User: What chemical problem does this site on bacterial aspartate 1-decarboxylase pose for a nanobody?

Advisor: It is mostly loop, beside a short stretch of helix, and it mixes greasy leucines, methionines and prolines with charged side chains and exposed backbone. A binder has to cover the nonpolar surface without stranding polar groups. Nothing here is measured in a lab: structures and outcomes alike come from computer prediction.

User: Here is the target: MLFQILKSKIHRALVTDANVDYEGSVTLDLDLMEAAGLMTHEMVHIWDVTTGDRLYTYVMLPAPRGSGTVCINGSAAHRIKKGHIVILTSFVNLTLEEYKTHKAKKVLVDKNNKIVKVKEE

And the starting nanobody: QVQLVESGGGLVQAGGSLRLSCAASGRTSSIYITAWFRQAPGKEREFVAAVNRNGITWYADSVKGRFTISRDNAKNTVFLQMNSLKPEDTAVYYCAAQVPLGGYVGADVLDYWGQGTQVTVSS

A model of the two together, with the target as the first chain:
Amino acid sequence: MLFQILKSKIHRALVTDANVDYEGSVTLDLDLMEAAGLMTHEMVHIWDVTTGDRLYTYVMLPAPRGSGTVCINGSAAHRIKKGHIVILTSFVNLTLEEYKTHKAKKVLVDKNNKIVKVKEE
Amino acid sequence: QVQLVESGGGLVQAGGSLRLSCAASGRTSSIYITAWFRQAPGKEREFVAAVNRNGITWYADSVKGRFTISRDNAKNTVFLQMNSLKPEDTAVYYCAAQVPLGGYVGADVLDYWGQGTQVTVSS
């Protein structure tokens, strides 16, 4: 039996760009991907704190380290705009045995999307 | 193995222009992103601009509209054209390459760095 459990979240990141004409995805600074344990093509949920909208997409090949990039690509850009504040979350399917030792990662960022702290809870 | 050599730094008056070059050698086909960073005295290194192998570009807000990154694939060289320079642009500018290892991204990326080139913008 598998349980869907929070793997990681990036809390209150600033959307740095939104491009309707690009392939549907989200492009993230490589530092954010590493801190959140996100892989290219991994499914990610995006919760828009600014508007209350929620959607899911996949992570694109990384943006450069230190760029602070959180770029919304494709049709999601009709909803989530540059300047919005978002939460990006990812989930993992665990057995009960795996769950007993599992800790989710919470990535806290500043106004420039620089990592301030990574909590494991 | 990738080696990066920066050139084109120097002294320029405010409002002036410089063009930095980053020449790559070695296994250059493995480079996914070439980026410019800068570090002023007493400050942390900060991102300036980048280009990936597909021609997609990124710019820090502080340089957007003034700096342009471009790539000459035939010469394995990336350029940073810096226009409308300000005293706050004074820094050592570093070229860096991000090289992904296999199918994993994030933890499996190697970074290569040049030695840096000084840019000084006087009032």

Numbering sequentially along each chain, how do they meet?

Advisor: The binder's Tyr32, in CDR1, rests on target Leu61, while its Ile33, Phe47, Ala50 and Trp58 gather around target Pro64. In CDR3, Val105 touches the target's Met33 and Pro62, and Val109 its Leu30. Target Arg65 takes a backbone hydrogen bond from the binder's Gln98 and a salt bridge from its Asp111.

User: What happens when the first round mutates the binder with Y32L, N52D and N54L?

Advisor: The variant comes out far behind the start in the prediction, with no reliable pose. Tyr32 had covered target Leu61, whereas the two CDR2 asparagines had no steady contact. The loss can't be assigned to any one mutation.

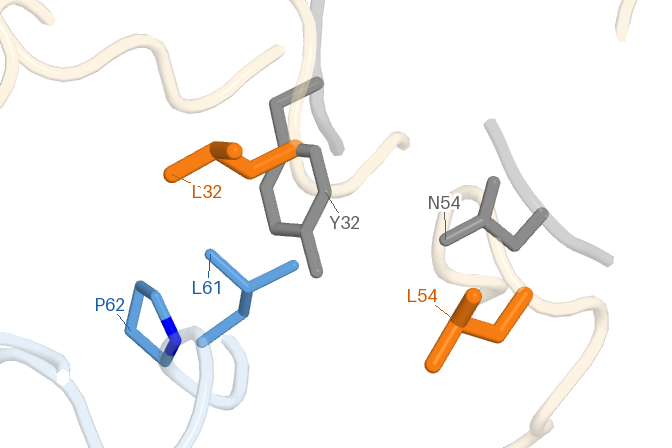
Y32L and N54L are shown near target Leu61 and Pro62, with old side chains gray, new ones orange and target residues blue. In every panel, a dashed line is a polar contact in that particular model; a bond that most other predictions lack is treated as absent in the text.

User: And V109D alone?

Advisor: It is predicted to bind far more weakly, and the pose becomes uncertain. Val109 had packed against target Leu30, and a carboxylate probably pays too much to shed water beside that leucine.

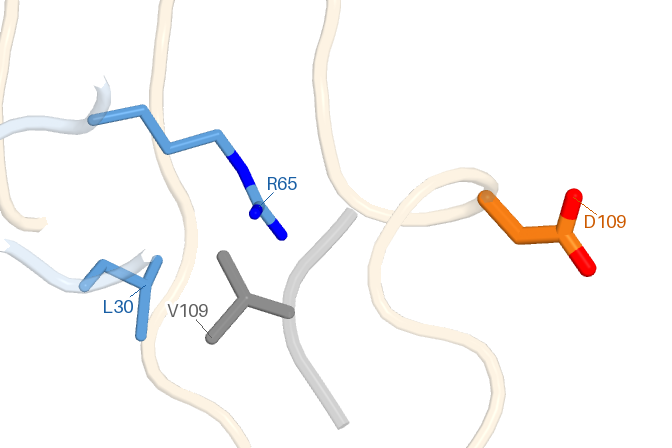
V109D is laid onto the earlier pose beside target Leu30 and Arg65.

User: What about Y104P with V105I, in CDR3?

Advisor: This pair comes out ahead in the prediction and becomes the current lead. Pro104 sits against target Met39, which the tyrosine only grazed. Ile105 keeps the valine's contact with target Pro62, though not with Met33. Proline may stiffen the loop in a useful shape, but the two effects aren't separated.

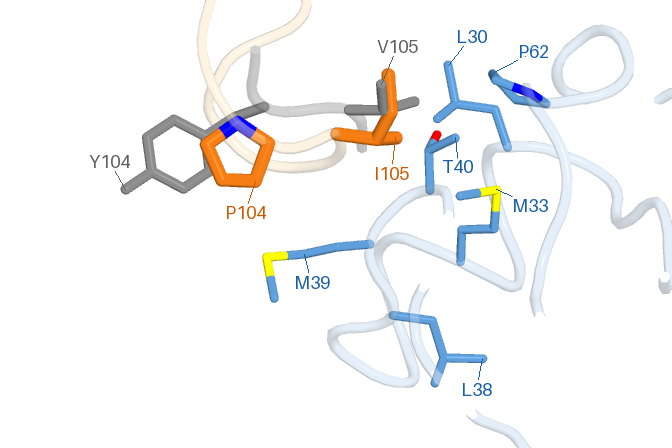
V105I and Y104P are shown with target Met33, Met39, Thr40 and Pro62.

User: Next come A50R, I105M and G106P.

Advisor: Predicted binding is much weaker than the current lead's, with no trustworthy pose. Ala50 had fitted against target Pro64, where arginine may be too large. The set also removes Ile105 from target Pro62 and constrains a glycine that skimmed target Glu34.

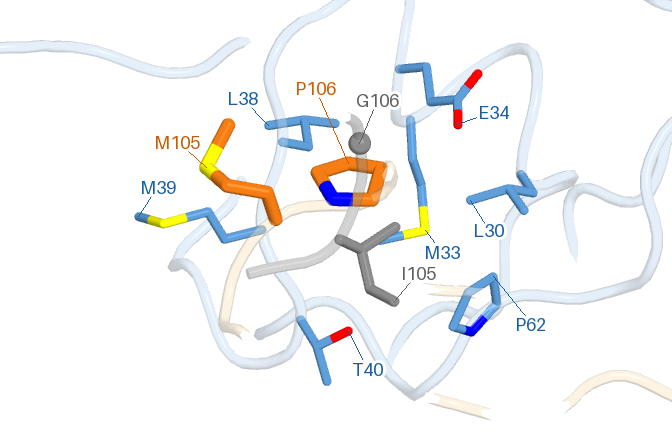
I105M and G106P are shown with target Met33, Glu34, Met39 and Pro62.

User: How do Q98F, P104E and G106D fare?

Advisor: They fall far behind in the prediction, and no pose is dependable. Phenylalanine cannot make Gln98's hydrogen bond to target Arg65, and glutamate replaces the proline on target Met39. Two new acids near target Glu34 might also be repelled.

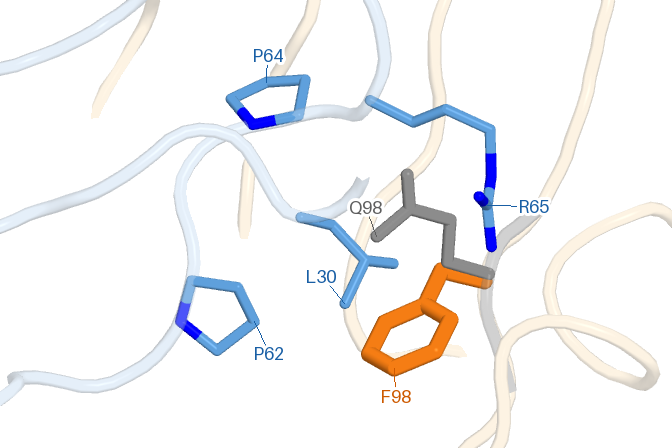
Q98F is laid onto the earlier pose among target Leu30, Pro62, Pro64 and Arg65.

User: And Y32F, I105P and D111A?

Advisor: That variant is predicted to bind much more weakly, without settling into a clear pose. It alters the residues on target Leu61 and Pro62 and deletes the salt bridge to target Arg65, so there are several possible causes.

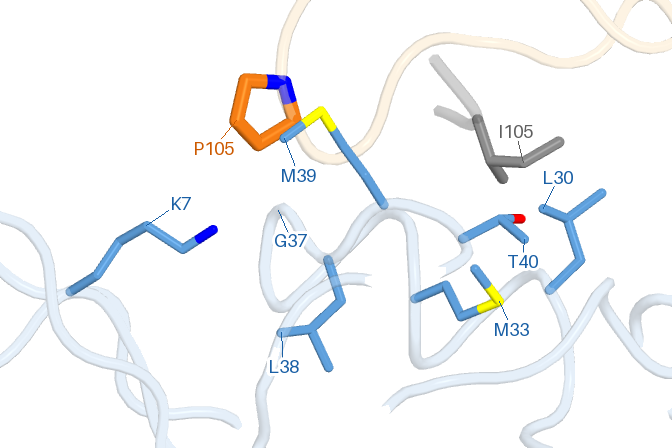
I105P is laid onto the earlier pose near target Met33, Leu38, Met39 and Thr40.

User: What does D111Y do by itself?

Advisor: It is predicted to bind more tightly, making it the current lead. The salt bridge goes, but Tyr111 lies against the target's Arg65 and Leu30 and hydrogen bonds to the Arg65 backbone. The binder's Gln98 moves its own bond from that backbone to target Pro62's. Apparently, broader packing and a hydrogen bond can replace the charge pair.

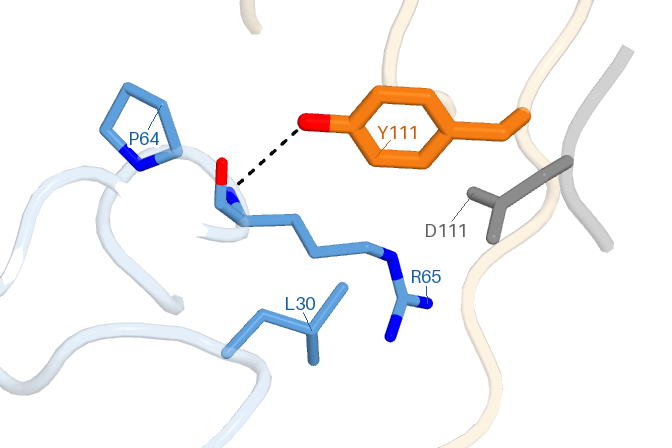
D111Y is shown with target Leu30, Pro64 and Arg65.

User: The next round applies Y32L, Q98V and Y111D.

Advisor: It comes out ahead in the prediction and takes over as the current lead. Leu32 reaches the target's Pro62 as well as Leu61. Val98 trades a hydrogen bond for packing on target Leu30, which Tyr111 had covered, and Asp111 restores the salt bridge to target Arg65.

The pose shifts too: the binder's Ile105 gains a backbone-to-backbone hydrogen bond with target Thr40, its Ile33 moves from target Ala63 to Pro62, and its Trp58 leaves target Thr69. No mutation earns the credit alone, but Y32L, also present in the first round, evidently suits this combination.

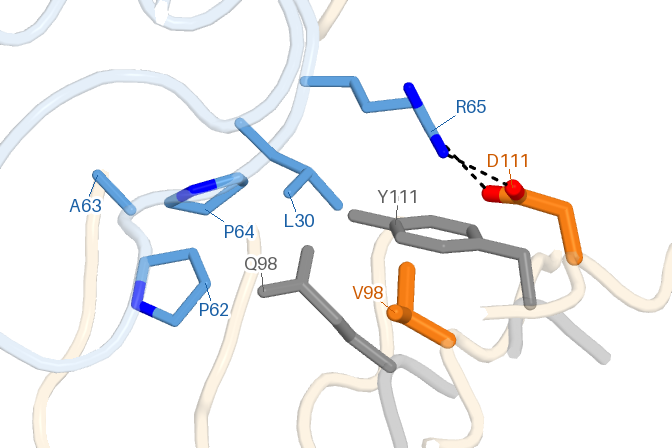
Y111D and Q98V are shown with target Leu30, Pro62 and Arg65.

User: What about W58F with I105T?

Advisor: The prediction puts it far behind. Phe58 still covers the target's Ala63 and Pro64, but Thr105 has no steady contact, giving up both Thr40 and Pro62 on the target. The binder's Leu32 also loses target Pro62, and its framework Phe37 loses target Arg65. Position 105 looks the likelier cause, though it isn't isolated.

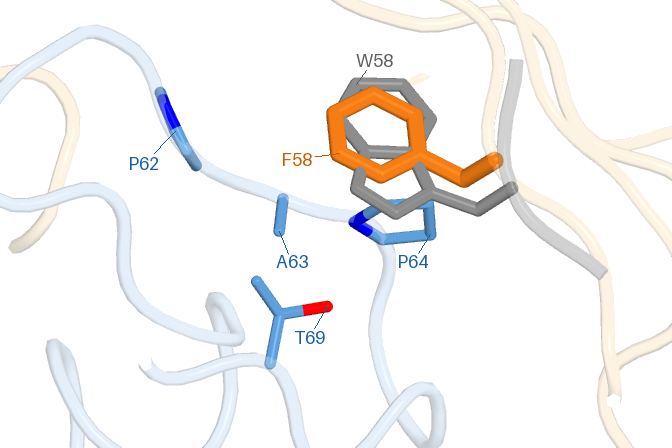
W58F is shown with target Pro62, Ala63, Pro64 and Thr69.

User: And two alanines, G106A and D111A?

Advisor: Much weaker binding is predicted, with no credible pose. Gly106 lies lightly against the target's Leu30, Met33, Glu34 and Leu38, where even a methyl group may crowd. Ala111 also gives up the salt bridge without offering tyrosine's broad surface.

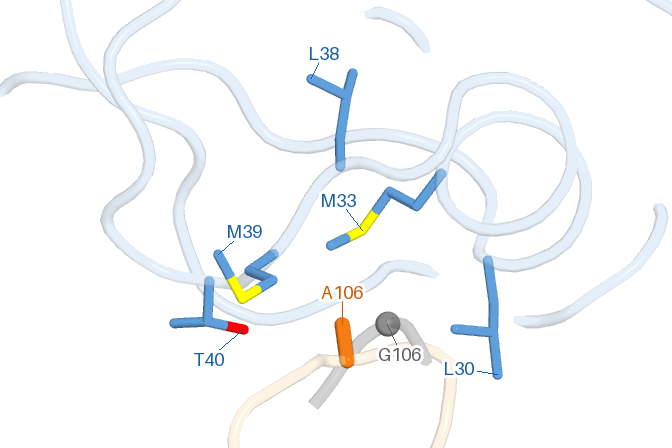
G106A is shown with target Leu30, Met33 and Leu38.

User: How does N54V with D111G compare?

Advisor: It lands far behind in the prediction, its pose unresolved. Asn54 only brushed target Leu61, so stripping away the side chain that pairs with target Arg65 seems the more probable cost.

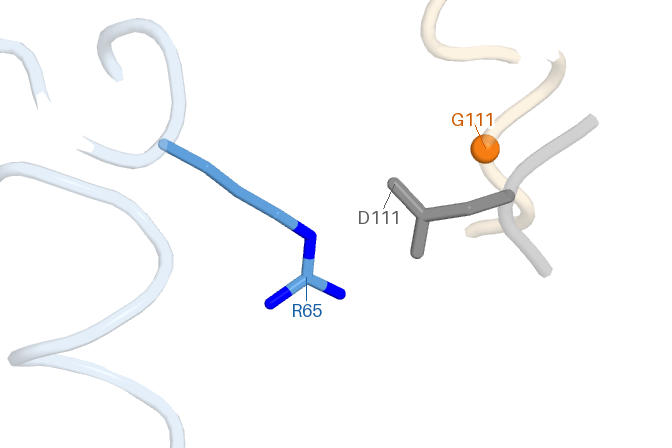
D111G is shown beside target Arg65.

User: Then L32S and G106D?

Advisor: The pair is predicted to bind far more weakly, and no pose is convincing. Serine offers little of leucine's greasy cover for the target's Leu61 and Pro62, while aspartate brings bulk and charge toward its largely nonpolar helix. Either could be responsible.

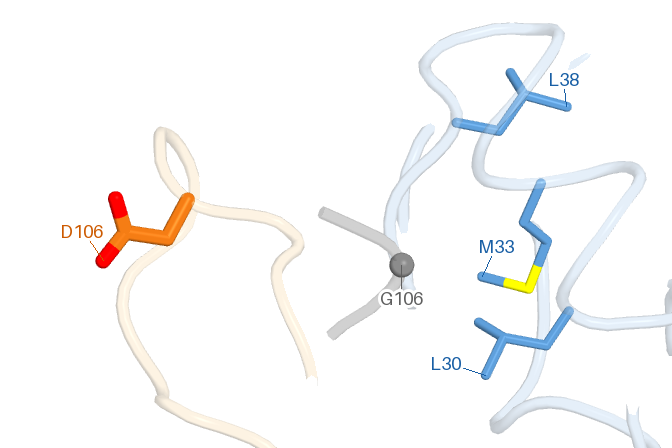
G106D is laid onto the earlier pose near target Leu30, Met33 and Leu38.

User: What happens with N54D and I105T?

Advisor: This variant comes out well behind in the prediction, by a large margin. Asp54 grazes target Leu61 as the asparagine did. Thr105 keeps the backbone bonds to target Thr40 and even adds a hydrogen bond, but no longer packs on target Pro62. That suggests polar bonding can't replace the nonpolar contact, although the new charge at 54 may contribute.

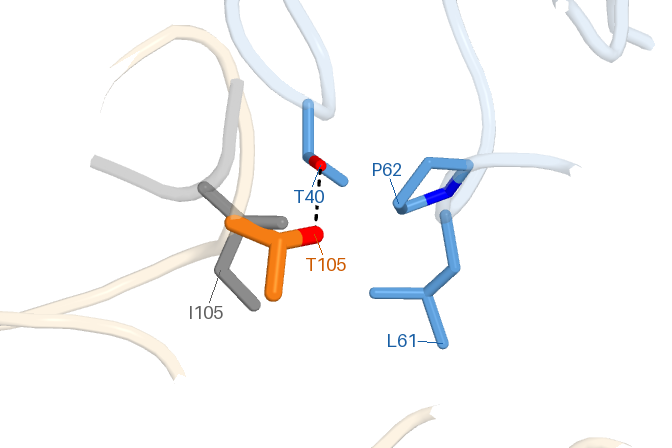
I105T is shown with target Thr40, Leu61 and Pro62.

User: And I105Y on its own?

Advisor: It is predicted to bind more weakly. Tyr105 lies against the target's Thr40, His41 and Leu61, but loses isoleucine's Pro62 contact and backbone bonds to Thr40. The binder's Pro104 also comes off target Met39. The ring is probably too large to seat the loop in the same way.

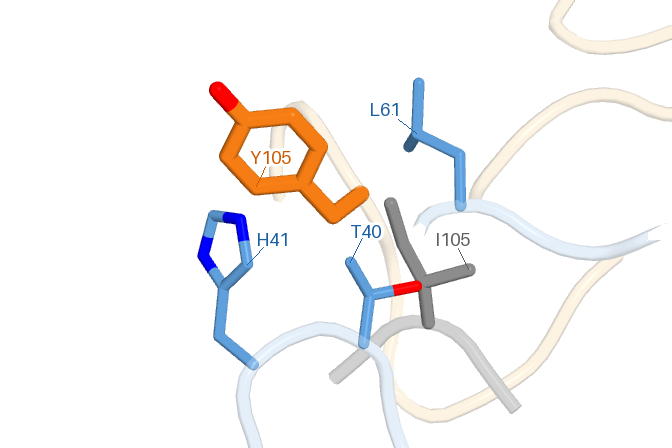
I105Y is shown near target Thr40, His41 and Leu61, with the old binder laid onto the new pose.

User: What about I105L, V109W and D111E?

Advisor: Together they drop far behind in the prediction. Trp109 packs on the target's Leu30, Glu34 and Pro62, where valine made only glancing contacts, and Glu111 keeps the salt bridge. But Leu105 turns from target Pro62 toward Thr40 and His41, losing the backbone-to-backbone bond, and the binder's Pro104 and Phe37 lose their partners. The added bulk may displace CDR3.

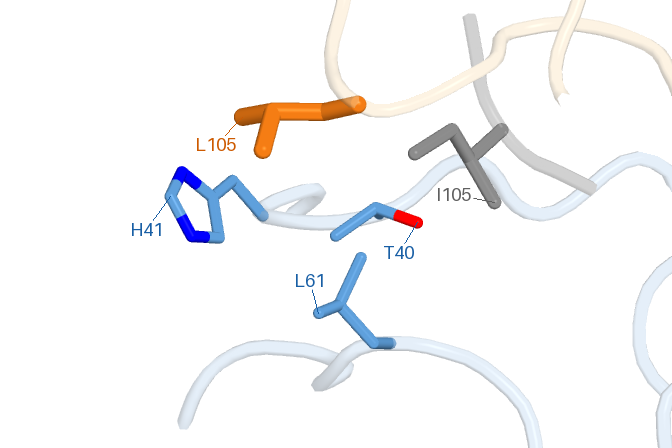
I105L is shown near target Thr40, His41 and Leu61, with the old binder laid onto the new pose.

User: And W58I with G106R?

Advisor: Predicted binding is far weaker, with no reliable pose. Isoleucine removes the broad ring covering the target's Ala63 and Pro64, and arginine may not fit where glycine approached the target's helix. Their effects can't be told apart.

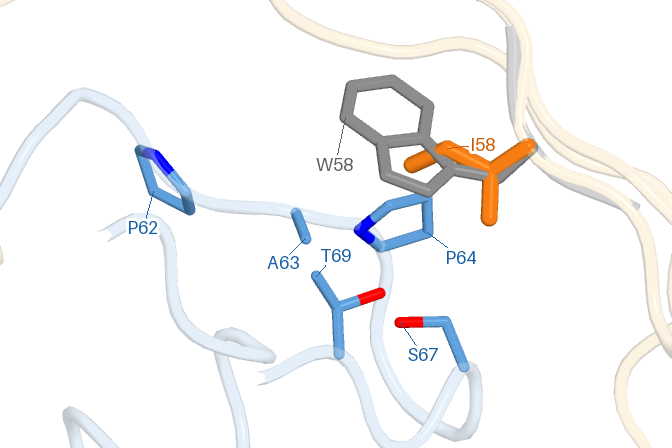
W58I is laid onto the earlier pose near target Ala63, Pro64 and Thr69.

User: Which design is best overall?

Advisor: The eighth round's, which carries Y32L, Q98V, Y104P and V105I. It comes out far ahead of the start in the prediction, with a confidently modelled interface.

Its sequence is: QVQLVESGGGLVQAGGSLRLSCAASGRTSSILITAWFRQAPGKEREFVAAVNRNGITWYADSVKGRFTISRDNAKNTVFLQMNSLKPEDTAVYYCAAVVPLGGPIGADVLDYWGQGTQVTVSS

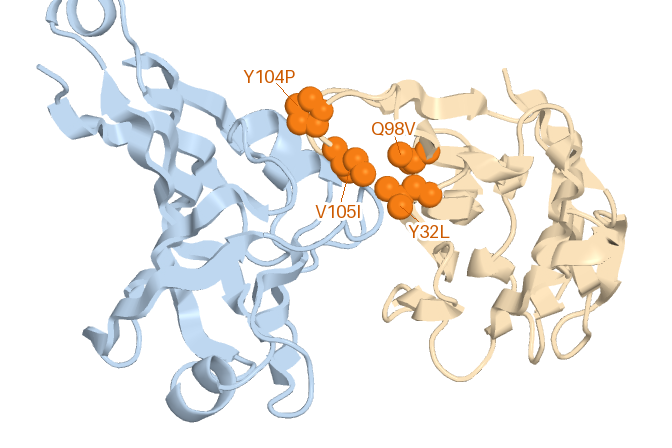
The whole final complex is shown with the target pale blue, the binder pale orange and side chains that differ from the start as orange spheres.

User: So what does this target want from a binder?

Advisor: The predictions favor close nonpolar cover of its Leu61 to Pro64 stretch, supplied by the binder's Leu32, Ile33, Phe47, small Ala50 and aromatic Trp58. In CDR3, they favor proline at 104 against target Met39, valine at 98 against target Leu30, and isoleucine at 105, which packs on target Pro62 while its backbone pairs with target Thr40. Target Arg65 is best served by a substantial partner at 111: aspartate for a salt bridge in the best design, or tyrosine for packing and a hydrogen bond alongside Gln98.

They disfavor aspartate at 109 and tyrosine at 105, each tested alone. On weaker evidence from combined mutations, they also argue against other replacements for Ile105, any side chain at Gly106, and alanine or glycine at 111.